# Mutating a minibinder against an acyl carrier protein

Target, an acyl carrier protein from an unclassified Flavobacterium: MDKAEFIEKVKEQFLDPVDDLGFDDNFRDFGSYDSLTGMTIMVMIKDEFGYDITEADYRNQKTIQQLFDLVTSRTA

Starting minibinder, 73 residues: SIRLRRRPRPNSGRITMPLDGEEYEIDFLLHKGEPVIPEGFPAFRDDRPVDRYLSREDSEQAKAAVLAELARQ

The two are predicted to dock like this:
Amino acid sequence: MDKAEFIEKVKEQFLDPVDDLGFDDNFRDFGSYDSLTGMTIMVMIKDEFGYDITEADYRNQKTIQQLFDLVTSRTA
Amino acid sequence: SIRLRRRPRPNSGRITMPLDGEEYEIDFLLHKGEPVIPEGFPAFRDDRPVDRYLSREDSEQAKAAVLAELARQ
């Protein structure tokens, strides 16, 4: 999965549209982000990459770019 | 007790259960029939987060409780 597909899948987990969310934005500041949004993103990562990301590692990523870099480094 | 959400997230819910002898509300997702409750997420009281973050043991206990409660429904 490339980065463009990844950000679209992340956006799909939000309850409200976040069309203006970019790779370098803090995604926790967009839409109605809450703990359940975070849980669905973690589940998406497990489903698409087979990677059981820890909450600690997930919490440390502020941007989609950072999250993508982590996920691909742990699954390469 | 267990509360399943119909909207906006129909595959989510909240379970009320004891952790270390005190009752907490714990958010969960159901993903392919399995509860998802990551460690490090906050517990709740009265629909507000409180100063308790789920340990690995808390998460495993909560997942087991969700499954047990769903089997009783």

The target site includes a helical, largely hydrophobic patch (Leu36, Met39, Met42, Val43), flanked by loops and the acidic Asp47 and Glu55. Initially, binder Leu29, Val36, Pro38 and Phe41 cover this patch, while Arg9 hydrogen-bonds to target Gln13 and Thr37. All structures and binding effects here are computed, and none has been tested experimentally.

## H31Q and E39M

What happens with glutamine at binder position 31 and methionine at 39?

Prediction: The design scores far below the starting sequence. Binder His31 originally rests on target Val43 and hydrogen-bonds to Asp47, while Glu39 only grazes Glu55. The mutant has no reliable pose, and the mutations' effects cannot be separated.

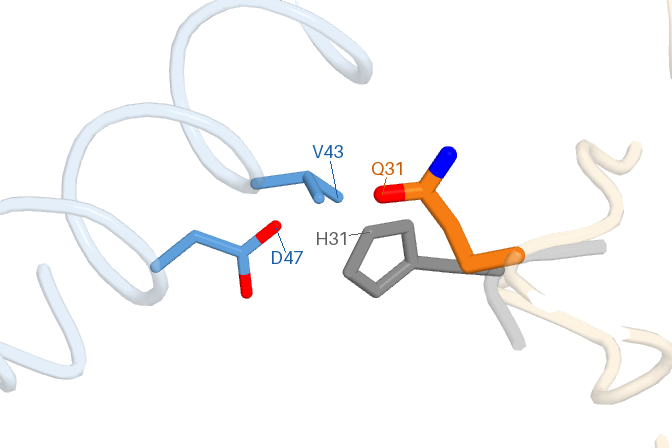
H31Q beside target Val43 and Asp47, with the old side chain gray, the new one orange and target residues blue. Here and below, any dashes link polar atoms that lie close in one sampled model; the text follows the consensus of the predictions, so the two can differ.

## E39I

How does isoleucine alone fare at loop position 39?

Prediction: It is expected to reduce affinity. Binder Glu39 has little contact to lose, yet the mutant cannot be placed confidently. A branched hydrophobic residue may suit this loop poorly.

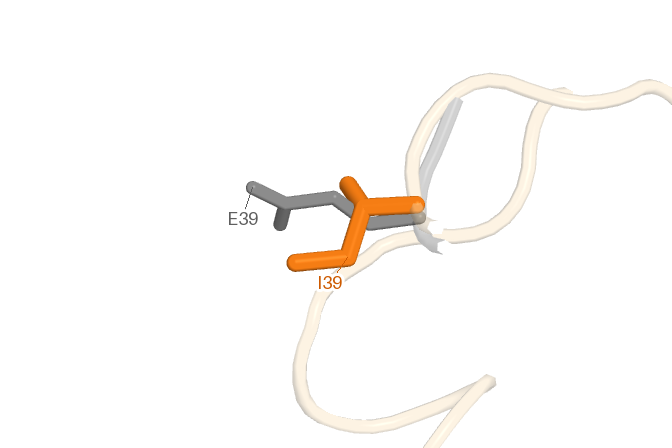
E39I overlaid on the starting pose, with no target residue near enough to draw.

## P38D

What does aspartate do in place of the loop's proline?

Prediction: P38D is expected to enhance affinity greatly and becomes the current lead. Binder Pro38 lies against target Met39 and Met42, whereas Asp38 hydrogen-bonds to Tyr33. The pose shifts: binder Asp27 meets target Ser35 and Val36 meets Met39, while Arg9 releases Leu15 and its bond to Thr37. A directional polar anchor may seat the loop better.

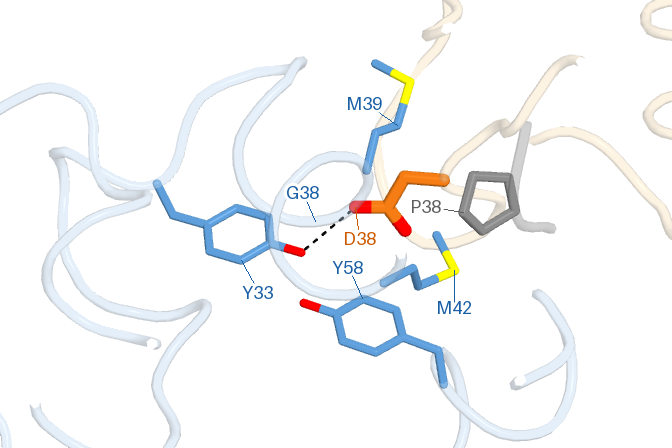
P38D in the new pose, with target Tyr33, Met39, Met42 and Tyr58.

## L29I and D38N

How do two chemically conservative mutations fare?

Prediction: Together they score far below the current lead. On the binder's second strand, Ile29 keeps leucine's contacts with target Met39, Thr40 and Val43. Asn38 lies against Ser35 and Met39 without bonding to Tyr33, and the pose moves. Losing the carboxylate may matter, but L29I could also contribute.

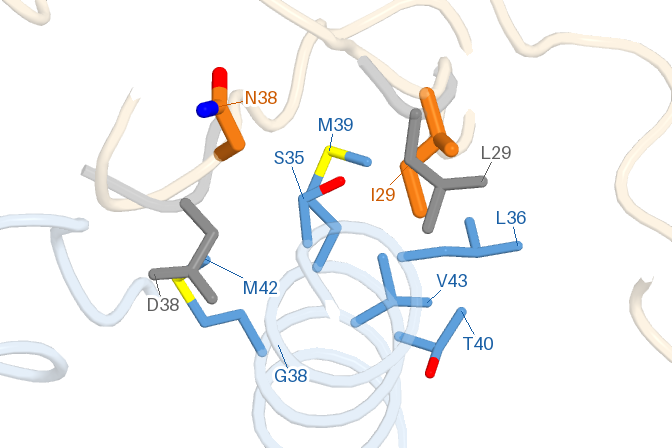
L29I and D38N near target Ser35, Met39, Thr40 and Val43.

## I37A and E39I

What follows from trimming loop position 37 while making 39 hydrophobic?

Prediction: The calculation strongly disfavors the pair. Binder Ala37, like isoleucine, only skims the target, and Ile39 adds target Ala56 to the existing Glu55 contact. Elsewhere, binder Asp27 and Asp38 lose their hydrogen bonds to target Ser35 and Tyr33, suggesting a disturbance beyond the mutated residues.

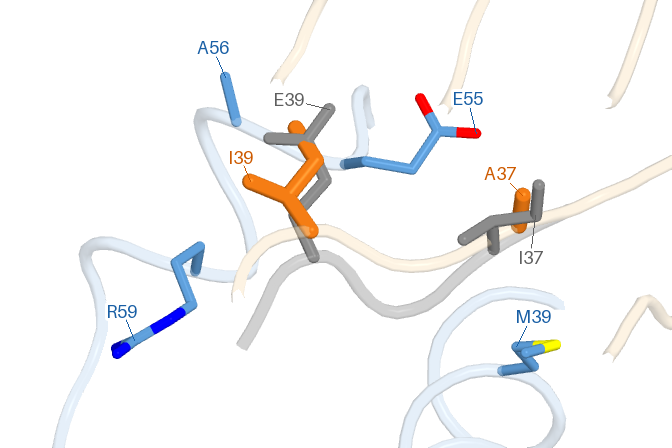
I37A and E39I with target Met39, Glu55, Ala56 and Arg59.

## R56Q

What if the binder's helix loses the charge at position 56?

Prediction: The design scores about level with the current lead, which stays. Binder Arg56 brushes target Ala56, and glutamine brushes Ala56 and Arg59. Such marginal contact probably contributes little.

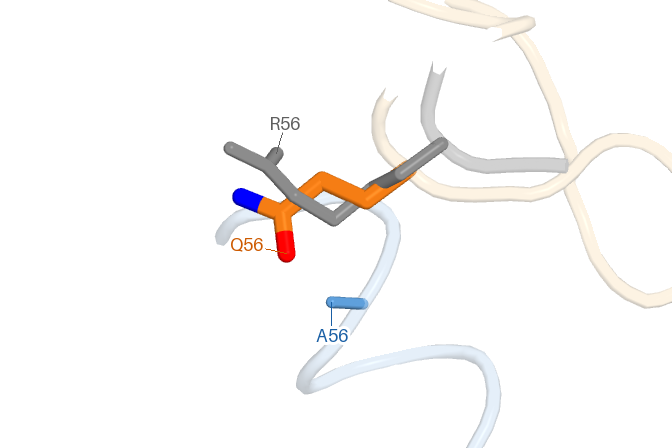
R56Q beside target Ala56.

## K32D and R56Q

How does a charge reversal in a loop combine with R56Q?

Prediction: Expected affinity is essentially unchanged, and neither mutation is kept. Binder Lys32 only grazes target Asp47, and neither Asp32 nor Gln56 makes steady contact. Both positions appear peripheral.

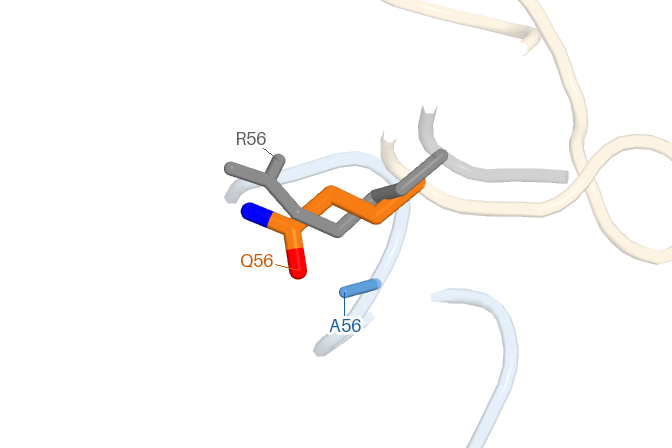
R56Q from this pair, beside target Ala56.

## D27S and I37A

What happens when a strand residue and a loop residue both shrink?

Prediction: The design falls far below the current lead. Binder Asp27 normally hydrogen-bonds to target Ser35, while Ile37 lightly touches Met39, Met42 and Glu55. No dependable pose emerges to show which change matters.

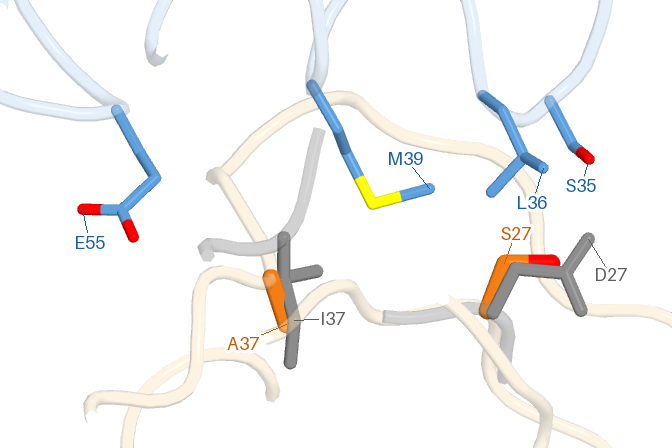
D27S and I37A overlaid on the lead's pose, with target Ser35, Leu36, Met39 and Glu55.

## D27S

What does serine at 27 do by itself?

Prediction: It is expected to reduce affinity sharply. Binder Ser27 only grazes target Ser35 and Met39, losing aspartate's hydrogen bond. The pose shifts, and binder Asp38 releases target Tyr33. Serine is shorter and uncharged, so it probably cannot replace the carboxylate as an acceptor for Ser35.

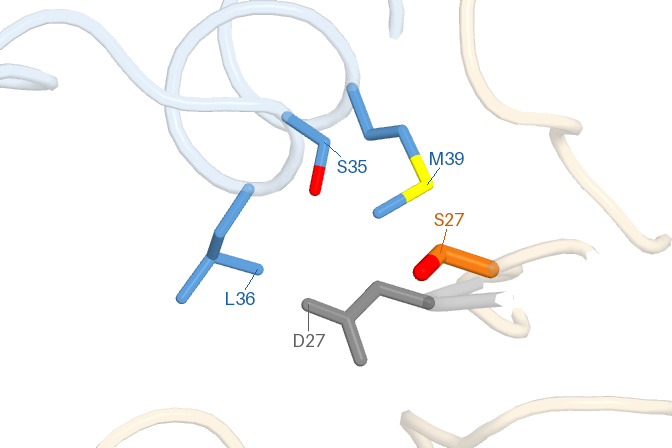
D27S with target Ser35, Leu36 and Met39.

## G40K and F44A

How does the loop respond to gaining a lysine and losing a phenylalanine?

Prediction: This pair is heavily disfavored. Binder Gly40 lies near target Arg59 and Phe44 rests on Ser35, but neither replacement makes steady contact. The binder moves and loses its bond to Tyr33. Lost glycine flexibility or lost aromatic packing could be responsible.

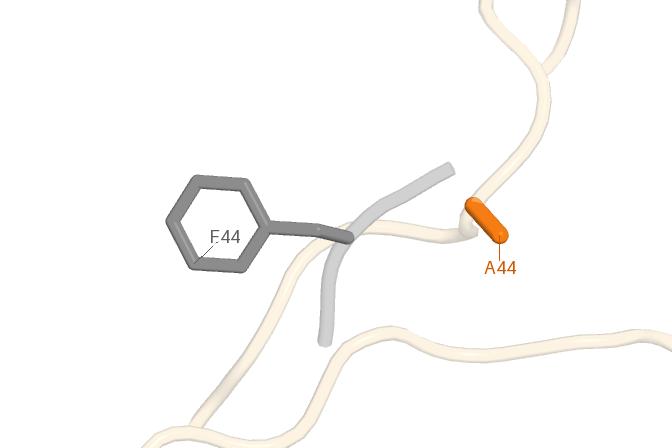
F44A in the new pose, with no target residue near enough to draw.

## F28P and L29F

What do proline and phenylalanine do in the second strand?

Prediction: The design scores far below the current lead. Binder Phe28 has little target contact, but Leu29 sits on Met39, Thr40 and Val43. The mutant's pose is uncertain. Proline may disrupt strand pairing, or the larger ring at 29 may crowd the patch.

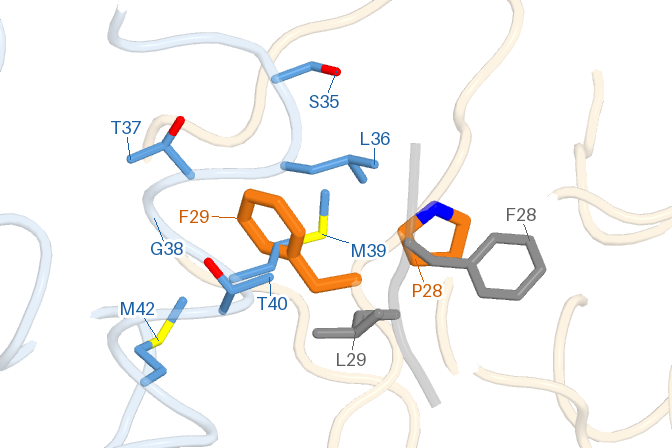
F28P and L29F overlaid on the lead's pose, near target Leu36, Met39 and Thr40.

## F28K and D38S

How do lysine at 28 and serine at 38 fare?

Prediction: A large drop in affinity is expected. The mutations remove a binder ring that just reaches target Met39 and the carboxylate that bonds to Tyr33. Either could matter, and no trustworthy pose is available to distinguish them.

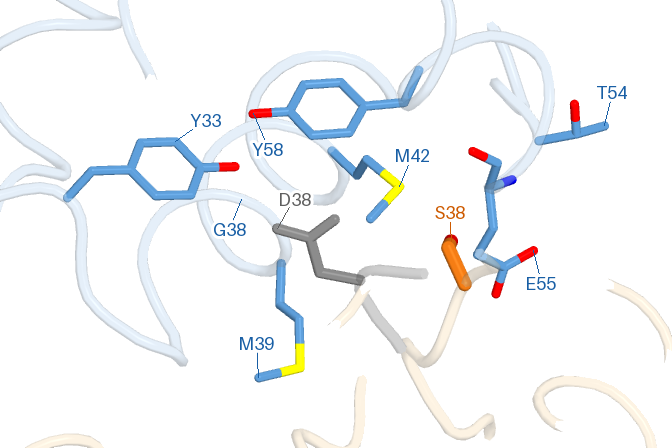
D38S overlaid on the lead's pose, near target Tyr33, Met39 and Met42.

## R7Q and K63R

What if a loop arginine becomes glutamine and a helix lysine becomes arginine?

Prediction: The design scores below the current lead. Binder position 7 makes no steady contact in either form, and Arg63 retains lysine's salt bridge to target Glu55. These contacts do not explain the decline.

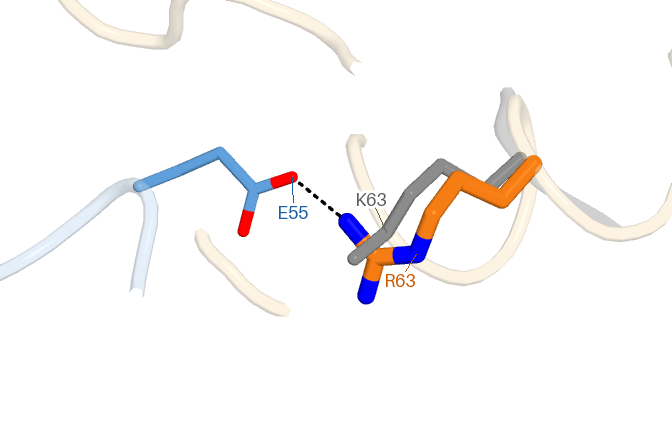
K63R beside target Glu55.

## D38P and F41E

What happens when proline returns to 38 and glutamate replaces Phe41?

Prediction: The calculation strongly disfavors this design and gives no reliable pose. It removes binder Asp38's bond to target Tyr33 and the ring covering Tyr33, Asp34 and Ser35. Proline already scores far below aspartate here, so any added cost of F41E is unresolved.

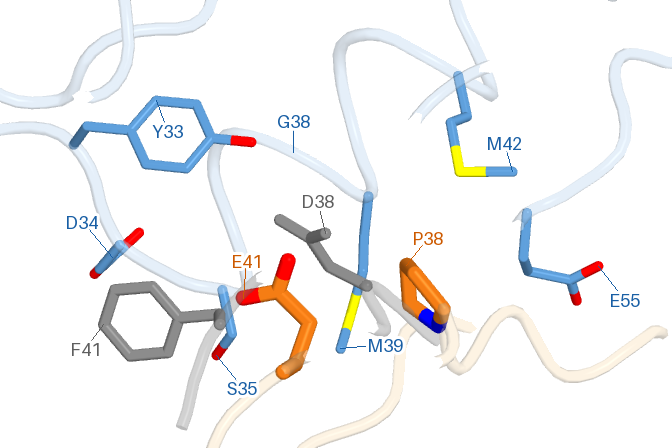
D38P and F41E with target Tyr33, Asp34, Ser35 and Met42.

## E39I with Asp38 in place

How does isoleucine at 39 fare alone in the current lead?

Prediction: It scores far lower. Binder Ile39 keeps the contact with target Glu55 and adds Ala56, while binder Glu60 comes near the like-charged Glu55. A hydrophobic group may be poorly suited to this charged edge. E39I could thus account for the decline seen with I37A and E39I together.

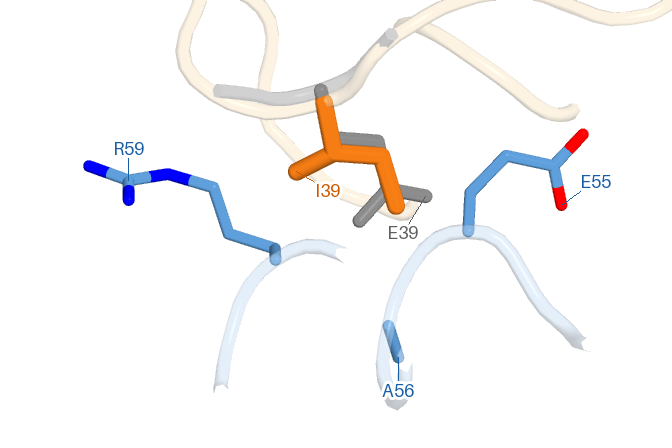
E39I with target Glu55, Ala56 and Arg59.

## E39Q

What about glutamine at the same position?

Prediction: Little change in affinity is expected, and the current lead stays. Binder Gln39 lies against target Glu55 as glutamate does, and binder Ser59 gains a hydrogen bond to Glu55. Compared with isoleucine, this suggests that polarity or shape matters more than charge.

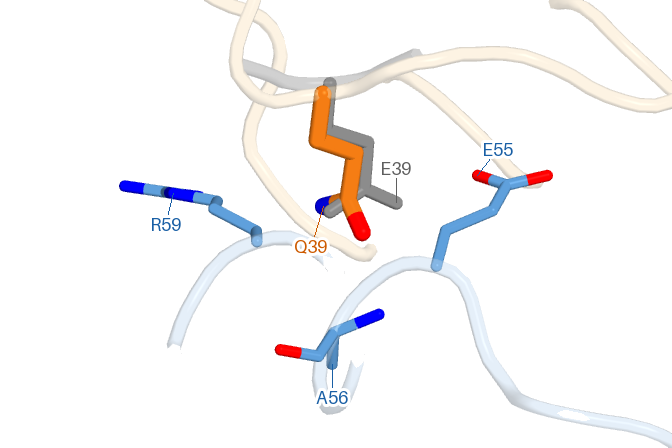
E39Q with target Glu55, Ala56 and Arg59.

## R9A

What happens when the loop's Arg9 is cut back to alanine?

Prediction: The design scores about the same and is not adopted. Binder Arg9 only brushes target Thr40 in the current lead, and Ala9 rests on Leu36. The arginine's starting contacts have already faded, which may explain the tolerance.

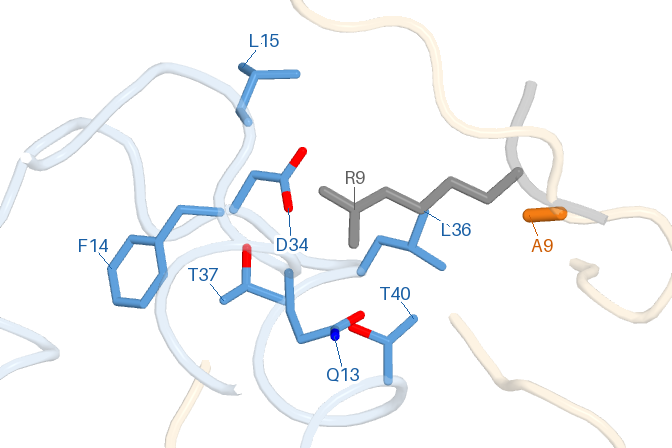
R9A near target Leu15, Leu36, Thr37 and Thr40.

## S12R and F28Y

What do arginine in the first strand and tyrosine in the second do?

Prediction: The pair is expected to enhance affinity greatly and becomes the current lead. Binder Arg12 lies against target Leu36, which serine scarcely reaches, while Tyr28 grazes Met39 as phenylalanine does. Binder Arg3 gains hydrogen bonds to the backbone of target Phe14 and Asp16, and Arg5 meets Leu15. Arginine's long aliphatic stem may help cover Leu36, but neither mutation is tested alone.

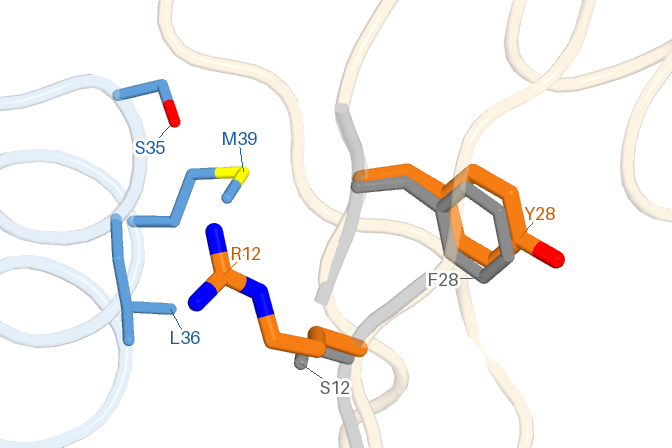
S12R and F28Y with target Ser35, Leu36 and Met39.

## What this target wants from a binder

The best design overall carries S12R, F28Y and P38D, scores far above the start and has a confidently modeled interface.

Final sequence: SIRLRRRPRPNRGRITMPLDGEEYEIDYLLHKGEPVIDEGFPAFRDDRPVDRYLSREDSEQAKAAVLAELARQ

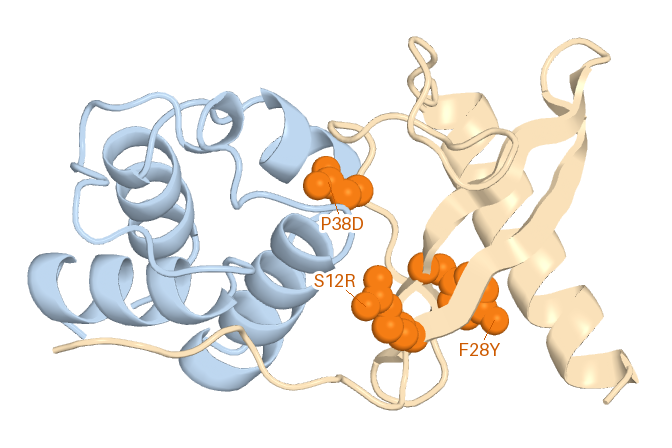
The final complex, with the target pale blue, the binder pale orange and mutated side chains as orange spheres.

The predictions favor hydrophobic cover bordered by polar anchors. Binder Leu29 and Val36 cover the patch around target Met39, Arg12 rests on Leu36, and Phe41 and Phe44 lie by Ser35. The clearest single-mutation evidence supports aspartates at binder positions 27 and 38, bonding to target Ser35 and Tyr33.

Around the rim, the final model pairs binder Arg5 with target Asp16, Arg6 with Asp34, His31 with Asp47 and Lys63 with Glu55, though their individual contributions are untested. Binder position 39 favors polar glutamate or glutamine, while 9, 32 and 56 tolerate the changes tried.

The calculations argue against serine at 27, proline at 38 and isoleucine at 39. Replacing Leu29, His31, Phe41 or Phe44 also calls for caution, although those losses arise only alongside other mutations.